The target was a DUF4248 domain-containing protein from Flavobacteriia: MYRIVIYPSDIVILTGKSESYARKEIQNLKKELDKKPCQKVTIKEYCVYYGFDLHEVTAVLSKFEIKQAS

The starting design was an antibody Fv, its heavy chain (HC) and light chain (LC) each numbered sequentially: VH: EVQLLESGGGLVQPGGSLRLSCAASGFDFSFKRMSWVRQAPGKGLEWVSSIGLTGGDTYYADSVKGRFTISRDNSKNTLYLQMNSLRAEDTAVYYCARLQRDEFVPDYFMDVWGQGTTVTVSS VL: QAVLTQPASLSASPGASASLTCTLRSGLNVGDNAIYWYQQKPGSPPQYLLRYQSDSRKQQGSGVPSRFSGSKDASANAGILLISGLQSEDEADYYCMIYHDDALVFGGGTKLTVL

Predicted complex (target, then binder):
């Protein structure tokens, strides 16, 4: 199942920065997109805003999730 | 094939006005902050103004505050700079530039530049 | 007092290395600021070269040769652009930039001549 929402732990995996930094960046993007508090940031939105390739990000996150679940 | 194409430059007298446009293509315009940077003849680069994704957040260099207004129309993928009360020192090539959010620090930087449009303020 | 200071000019021979400095004014610390570098050839717009915060937090611009690299000299409070294996096409103006207080601040630029 393809996951849509980006979480702070994903940003930690992608950037190597702290979870505190990752939470701040998600809140920054919510503000930039004028989102309401209940609205989520998607992996696609994150990738477009930060200049990441969506397919590369999805591949990296999928490998980490498979390794963790196994 | 990300492209930024400026227009609207020209010759104008001191105290006059001009409106610059920048047509953007090849990327999701509404997901990028945008900026204007100018370069006077034979001189270095000077940041002029930046604008947030929705157009609500605007930032200006002190040299242009109160005279210049940055805006954007996301439905037209276009960035604007309204320049009023022009002075001789505003003579420059004006570049449209896309701002990229840095992944490591809470910064923005120019990652794509337009060709520039020339503004000459002369009597 | 300029926020960023760059030497006006620098010359170096083909095949040699050039070290271009970008010194932050008193009150700013190079360790706290990512340094962004731009190249501008005559008659052309600037182009993004690279950014450097630290060895683990850096990024090369698309298509920029690996002979361009960034670093910092903490004792001089300066960012450094190193160009190794200089080629004639490296002759250009080079600008450093920092993001500070919601402003993008450029240095005055260095004209690099390859003799």
């Amino acid at each position: 199942m393809y996951r849509i929402v980006i979480y702070p732990s994903d940003i930690v995996i992608l950037t190597g920065k702290s979870e505190s930094y990752a939470r701040k960046e998600i809140q920054n993007l919510k503000k930039e997109l004028d989102k309401k508090p209940c609205q989520k940031v998607t992996i696609k939105e994150y990738c477009v805003y930060y200049g990441f390739d969506l397919h590369e990000v999805t591949a990296v996150l999928s490998k980490f999730e498979i390794k963790q679940a196994s | 094939e990300v492209q930024l194409l400026e227009s609207g430059g020209g010759l104008v007298q001191p105290g006059g006005s001009l409106r610059l446009s920048c047509a953007a293509s090849g990327f999701d315009f509404s997901f990028k902050r945008m900026s204007w940077v100018r370069q006077a003849p034979g001189k270095g680069l000077e940041w002029v103004s930046s604008i947030g994704l929705t157009g609500g957040d605007t930032y200006y260099a002190d040299s242009v505050k109160g005279r210049f207004t940055i805006s954007r129309d996301n439905s037209k993928n276009t960035l604007y700079l309204q320049m009023n009360s022009l002075r001789a020192e505003d003579t420059a090539v004006y570049y449209c530039a896309r701002l990229q959010r840095d992944e490591f620090v809470p910064d923005y930087f120019m990652d794509v530049w337009g060709q520039g449009t020339t503004v000459t303020v002369s009597s | 007092q300029a926020v960023l200071t760059q030497p006006a000019s620098l010359s170096a021979s083909p095949g040699a290395s050039a070290s271009l400095t970008c010194t932050l004014r008193s009150g700013l610390n190079v360790g706290d600021n990512a340094i962004y570098w731009y190249q501008q050839k005559p008659g052309s717009p600037p182009q993004y070269l690279l950014r450097y915060q630290s060895d683990s937090r850096k990024q090369q611009g698309s298509g920029v040769p690996s002979r361009f690299s960034g670093s910092k000299d903490a004792s001089a409070n300066a960012g450094i652009l190193l160009i190794s294996g200089l080629q004639s096409e490296d002759e250009a103006d080079y600008y450093c930039m920092i993001y500070h207080d919601d402003a993008l601040v450029f240095g005055g630029g260095t004209k690099l001549t390859v003799l």

Every structure and every effect of a mutation was predicted by computation rather than measured.

## Round 1: HC 31 and 101

With leucine in place of both HC Phe31 and HC Arg101, the variant ranked far worse than the start, which remained the working design. The phenylalanine had rested against target Leu33, Glu45 and Val48. The arginine had formed a salt bridge with target Glu25 while lying against Tyr49 and Tyr50. Leucine offered neither a ring nor a charge, but the variant could not be placed reliably on the target, and either loss might have been responsible.

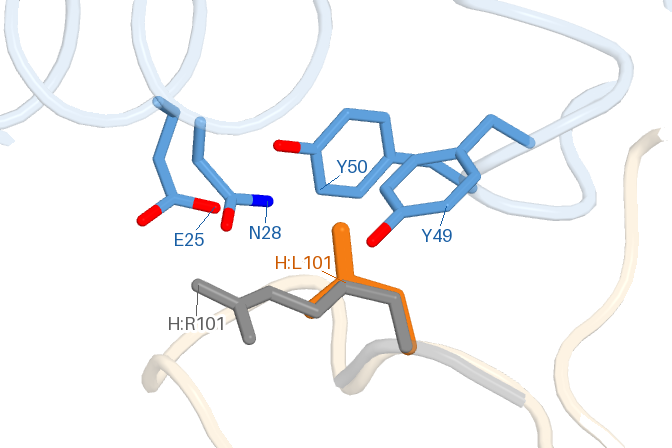
Leucine (orange) in place of HC Arg101 (gray), overlaid on the earlier pose, with target Glu25, Asn28, Tyr49 and Tyr50 in blue. Only one of the repeated predictions is pictured each time, with dashes for its possible hydrogen bonds; some don't hold up in repeat predictions, and the text doesn't count them.

## Round 2: HC 53

Isoleucine in place of HC Leu53 sent predicted affinity sharply down. The leucine had nestled against target Glu32, Leu33 and Tyr49, whereas the variant had no dependable binding geometry. Since the two side chains matched in size and hydrophobicity, shape was the likely problem, with isoleucine branching closer to the backbone.

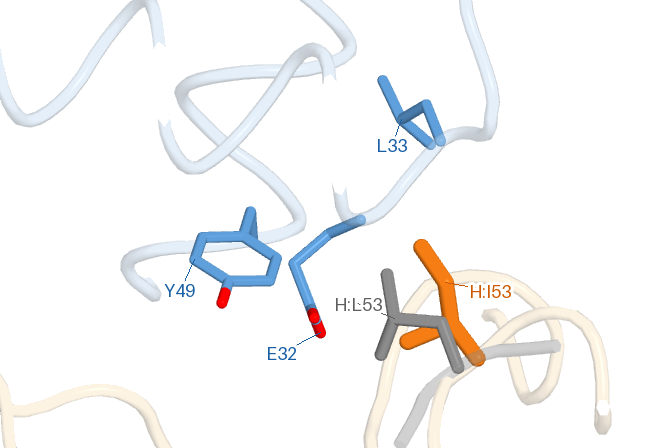
Isoleucine in place of HC Leu53, with target Glu32, Leu33 and Tyr49.

## Round 3: HC 53 and 54

Tryptophan in place of HC Leu53, together with asparagine in place of HC Thr54, ranked far worse. The threonine had only grazed target Glu32 and Asp34, and the new contacts were uncertain. A bulky indole may have crowded the space that leucine had filled, although the asparagine could also have contributed.

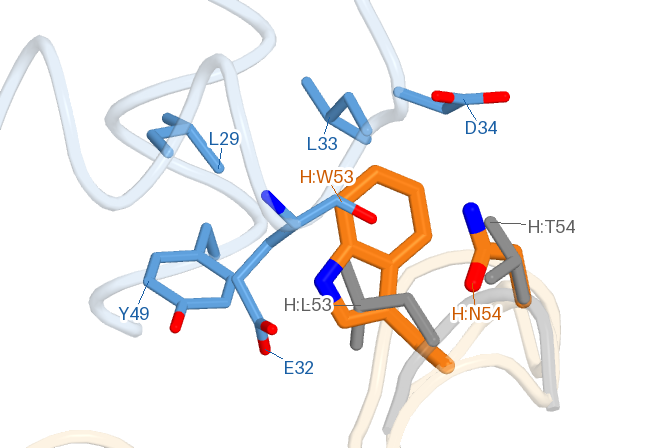
Tryptophan and asparagine in place of HC Leu53 and Thr54, overlaid on the earlier pose, with target Leu29, Glu32, Leu33, Asp34 and Tyr49.

## Round 4: HC 101 and 108

Next came tyrosine in place of HC Arg101 and threonine in place of HC Tyr108, and predicted affinity fell steeply. The pair removed both the charge facing target Glu25 and a ring whose hydroxyl had hydrogen-bonded to target Glu32 and Tyr49. No trustworthy complex emerged, and this round alone could not separate the two effects.

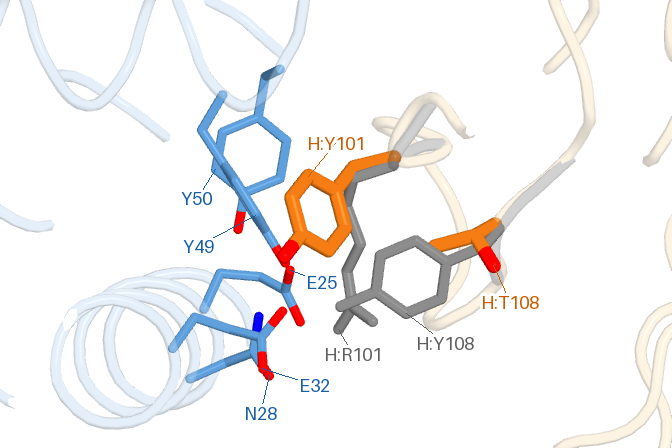
Tyrosine and threonine in place of HC Arg101 and Tyr108, overlaid on the earlier pose, with target Glu25, Asn28, Glu32, Tyr49 and Tyr50.

## Round 5: HC 31

A single mutation, valine in place of HC Phe31, ranked far worse. Its contacts could not be established, but valine was probably too short to span target Leu33, Glu45 and Val48 as the broad ring had. Hydrophobic character alone did not seem to satisfy this helical patch.

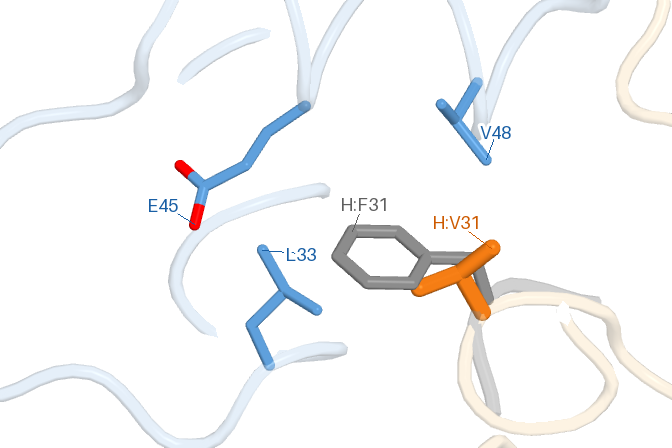
Valine in place of HC Phe31, overlaid on the earlier pose, with target Leu33, Glu45 and Val48.

## Round 6: HC 108

Leucine in place of HC Tyr108 brought a large fall in predicted affinity. The tyrosine had reached target Glu32 and Tyr49, while the variant's position was left in doubt. One plausible reading was that a branched aliphatic side chain fitted poorly where a flat ring had been.

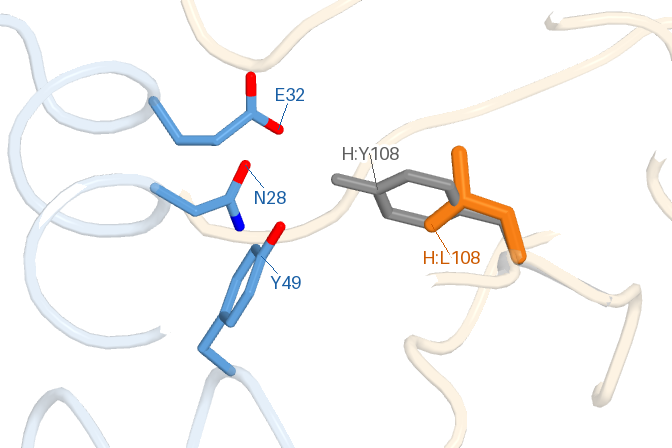
Leucine in place of HC Tyr108, overlaid on the earlier pose, with target Asn28, Glu32 and Tyr49.

## Round 7: HC 28

Tryptophan in place of HC Asp28 ranked about the same, so the working design kept its aspartate. That residue, in the first HC binding loop, had leaned on target Val48. Tryptophan preserved the contact and also reached target Lys44, but covering more surface here brought no evident benefit.

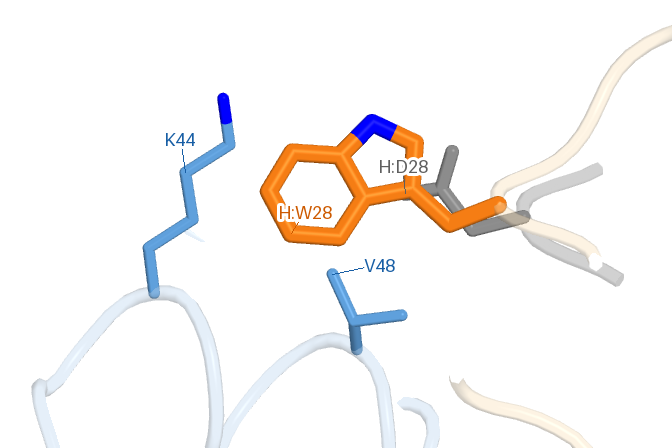
Tryptophan in place of HC Asp28, with target Lys44 and Val48.

## Round 8: HC 32 and LC 57

With tyrosine in place of HC Lys32 and phenylalanine in place of LC Arg57, predicted affinity dropped a long way. The lysine had donated hydrogen bonds to the backbone of target Val48 and Tyr49, and the arginine had sat against the similarly charged target Lys17. The variant gave no reliable arrangement. A rigid tyrosine may have been unable to copy the lysine's bonds, but neither mutation was tested alone.

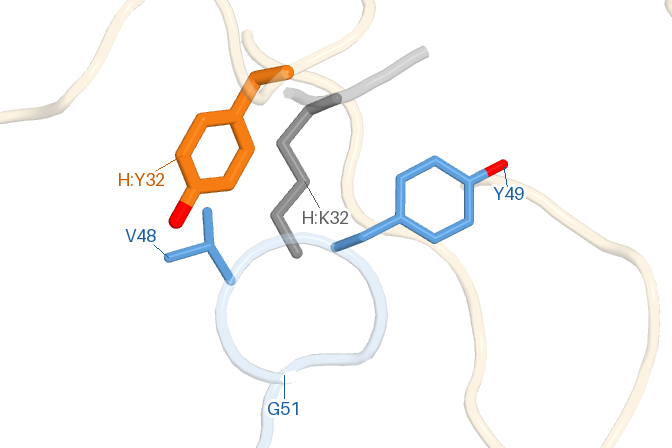
Tyrosine in place of HC Lys32, with target Val48, Tyr49 and Gly51.

## Round 9: HC 33

Asparagine in place of HC Arg33 ranked far below the working design. The arginine had made a salt bridge with target Glu32. Shorter and neutral, asparagine could not supply that pairing, which may explain why the antibody no longer settled into a credible position.

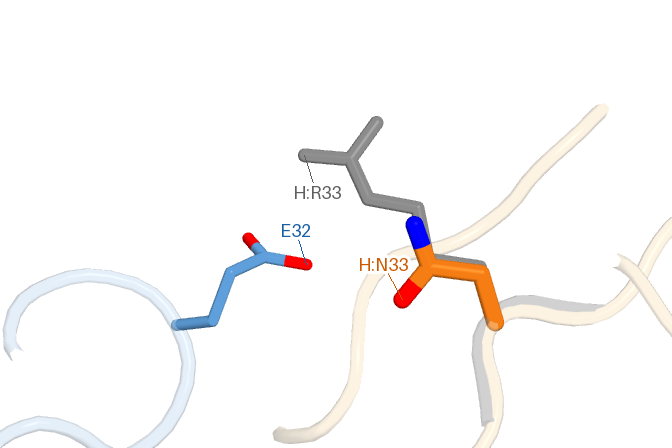
Asparagine in place of HC Arg33, overlaid on the earlier pose, with target Glu32.

## Round 10: HC 108

Threonine in place of HC Tyr108, this time alone, ranked far worse. This half of round 4 was therefore damaging by itself. The new contacts were unresolved, but a small side chain, even one bearing a hydroxyl, seemed a poor substitute for the ring beside target Tyr49.

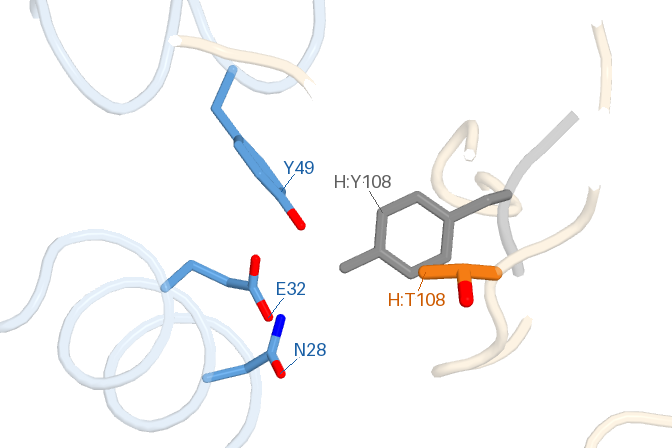
Threonine in place of HC Tyr108, with target Asn28, Glu32 and Tyr49.

## Round 11: HC 33 and 106

Tyrosine in place of HC Arg33 was paired with leucine in place of HC Pro106, and predicted affinity fell heavily. Target Glu32 again lost its salt-bridge partner, and the modelled complex was unreliable. The proline had only brushed target Tyr21 and Glu25, though it may have shaped the third HC loop. Either mutation could have mattered.

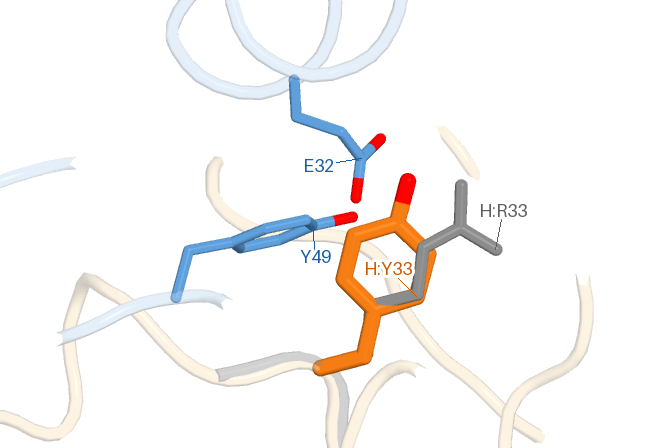
Tyrosine in place of HC Arg33, overlaid on the earlier pose, with target Glu32 and Tyr49.

## Round 12: HC 33

Lysine in place of HC Arg33 ranked far worse. The positive charge survived, yet no convincing placement did. Taken with the asparagine and tyrosine variants, this suggested that pairing with target Glu32 depended on arginine's reach or on its flat guanidinium group, with its several hydrogen-bond donors.

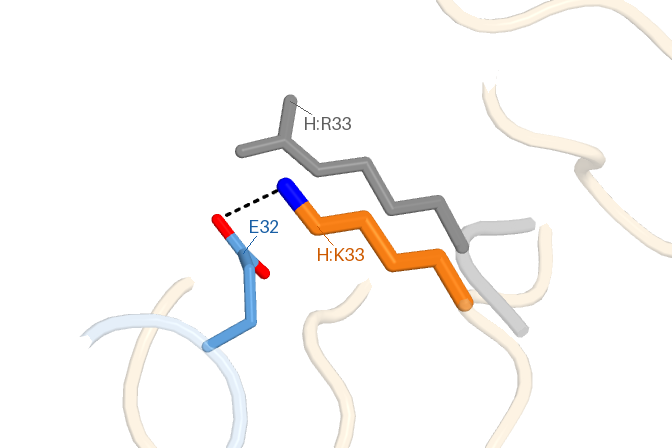
Lysine in place of HC Arg33, with target Glu32.

## Round 13: HC 52 and 108

With serine in place of HC Gly52 and phenylalanine in place of HC Tyr108, predicted affinity rose, and both mutations entered the working design. Serine lightly touched target Glu32, where glycine had made no consistent contact. Phenylalanine gave up the hydrogen bonds to target Glu32 and Tyr49 and instead lay against Tyr49. Elsewhere, HC Asp28 eased away from target Val48.

Set beside the leucine and threonine results, this implied that the ring at HC 108 mattered more than the hydroxyl. The gain itself could be credited only to the pair.

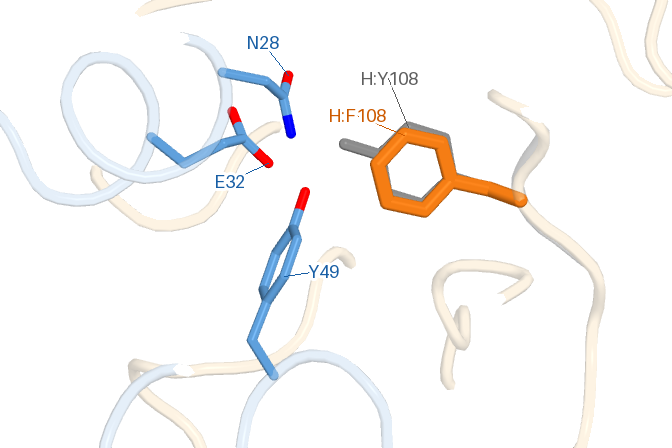
Phenylalanine in place of HC Tyr108, with target Asn28, Glu32 and Tyr49.

## Round 14: HC 28

Asparagine in place of HC Asp28 ranked far worse than the new working design. By then the aspartate only skimmed target Val48, yet the variant could not be positioned with confidence. The contacts did not explain this, particularly as uncharged tryptophan had been tolerated in the starting design.

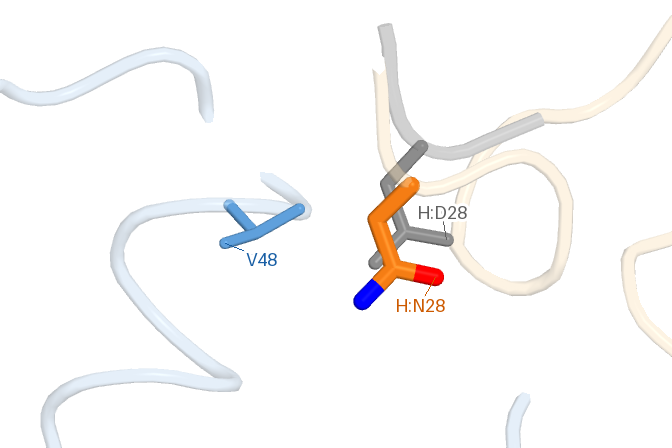
Asparagine in place of HC Asp28, with target Val48.

## Round 15: HC 100 and LC 57

Alanine in place of HC Gln100, combined with leucine in place of LC Arg57, lowered predicted affinity greatly. The glutamine had hydrogen-bonded to the backbone of target Tyr49 and Tyr50 and pressed against Tyr50, while the arginine had remained beside target Lys17. Losing the glutamine's amide was a plausible cause, but two mutations and an uncertain structure left the question open.

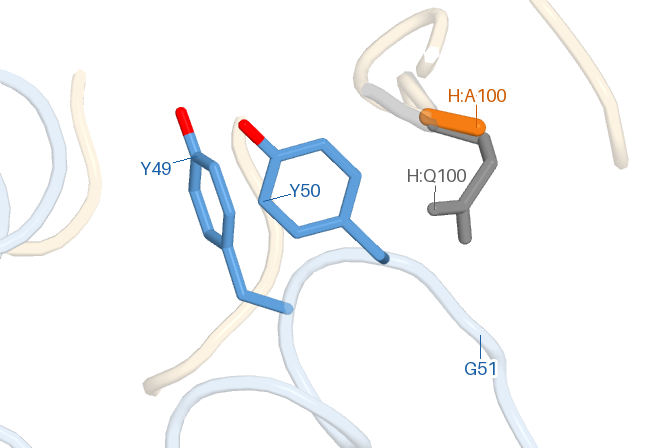
Alanine in place of HC Gln100, with target Tyr49, Tyr50 and Gly51.

## Round 16: HC 102

Arginine in place of HC Asp102 ranked worse and was not kept. The aspartate had made glancing contact with target Tyr21 and Tyr50, and the arginine merely brushed Tyr50. The larger changes lay elsewhere. HC Arg101 traded its packing against target Tyr49 and Tyr50 for a hydrogen bond to Tyr50, and HC Lys32 lost its bond to the target Val48 backbone. New contacts from HC Asp28 to target Val48 and from HC Phe31 to target Tyr49 apparently did not compensate.

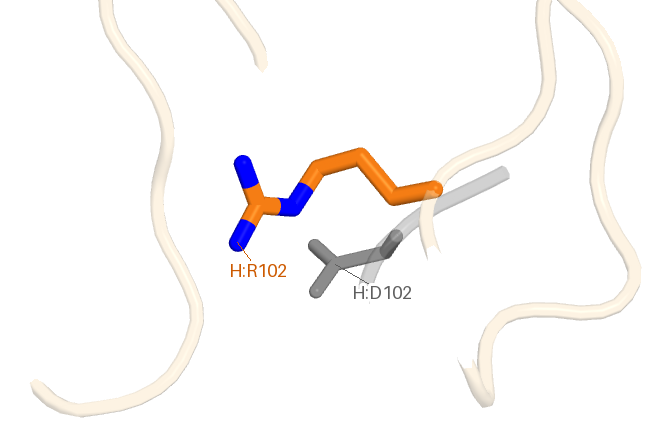
Arginine in place of HC Asp102, with no target residue near enough to be drawn.

## Round 17: HC 103

Alanine in place of HC Glu103 ranked far better and joined the working design. Both side chains rested on target Phe52, but with alanine the neighbouring HC Phe104 also settled against target Thr15. A methyl group may have avoided the cost of holding a charge against a hydrophobic ring, while letting the loop fit more closely.

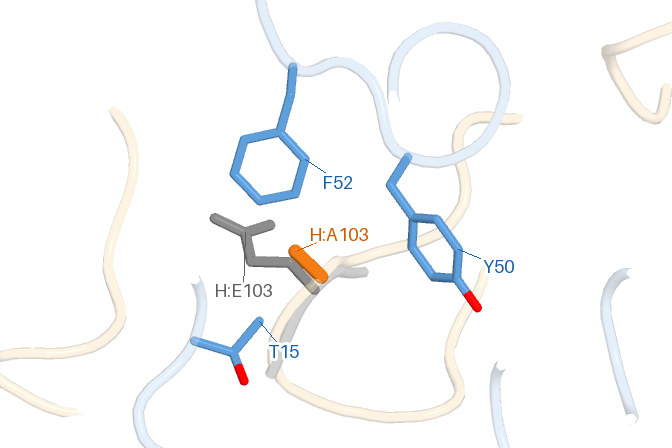
Alanine in place of HC Glu103, with target Thr15, Tyr50 and Phe52.

## Round 18: LC 57

Asparagine in place of LC Arg57 raised predicted affinity and was carried forward. In the working design, the arginine had hydrogen-bonded to the backbone of target Gly16, but had also pressed against positively charged target Lys17. Asparagine scarcely reached that lysine, and HC Ala103 gained contact with target Tyr50. Relief of charge repulsion plausibly outweighed the lost bond. Phenylalanine and leucine had removed this charge too, but their companion mutations could have hidden any benefit.

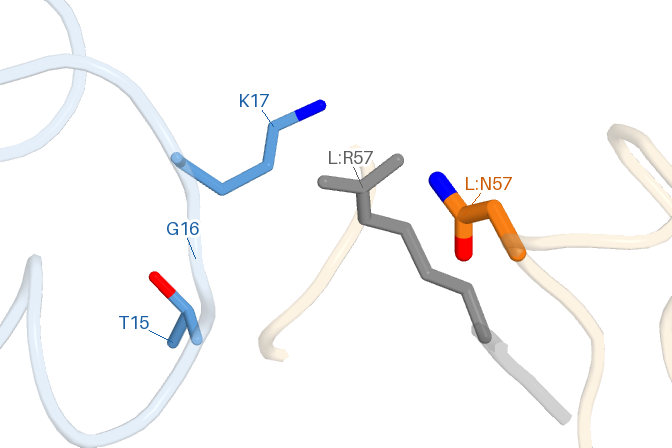
Asparagine in place of LC Arg57, with target Thr15, Gly16 and Lys17.

## What the predictions favored

The best design carried HC Ser52, Ala103 and Phe108 with LC Asn57, and it ranked far better than the start: VH: EVQLLESGGGLVQPGGSLRLSCAASGFDFSFKRMSWVRQAPGKGLEWVSSISLTGGDTYYADSVKGRFTISRDNSKNTLYLQMNSLRAEDTAVYYCARLQRDAFVPDFFMDVWGQGTTVTVSS VL: QAVLTQPASLSASPGASASLTCTLRSGLNVGDNAIYWYQQKPGSPPQYLLRYQSDSNKQQGSGVPSRFSGSKDASANAGILLISGLQSEDEADYYCMIYHDDALVFGGGTKLTVL

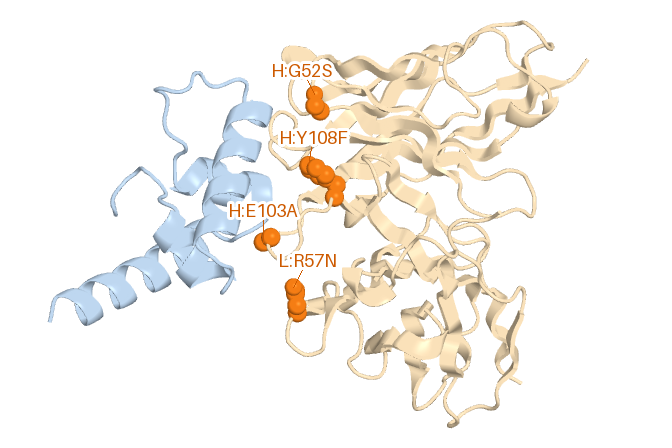
The whole final complex, with the target in pale blue, the binder in pale orange and the side chains that differ from the start as orange spheres.

The predictions favored a heavy chain gathered around target Val48, Tyr49 and Tyr50. In the confidently modelled final interface, HC Phe31 covered target Leu33, Glu45 and Val48, while HC Leu53 and Phe108 both met target Tyr49. Aromatic rings were preferred at HC 31 and 108, and leucine's particular shape at HC 53.

Around that packing, the favored polar groups were arginines at HC 33 and 101, paired with target Glu32 and Glu25 respectively, and the hydrogen-bond donors HC Lys32 and Gln100, directed at the target backbone. A small, uncharged residue suited HC 103, beside target Tyr50 and Phe52. Further along that loop, HC Phe104 rested on target Thr15, and backbone hydrogen bonds linked HC Phe104 and Val105 to target Lys17 and Tyr21.

The predictions argued against glutamate at HC 103, arginine at HC 102 or LC 57, and, for unclear reasons, asparagine at HC 28. They also disfavored two seemingly conservative mutations, lysine at HC 33 and isoleucine at HC 53, suggesting that this target required the shape of a side chain as well as its charge or hydrophobicity.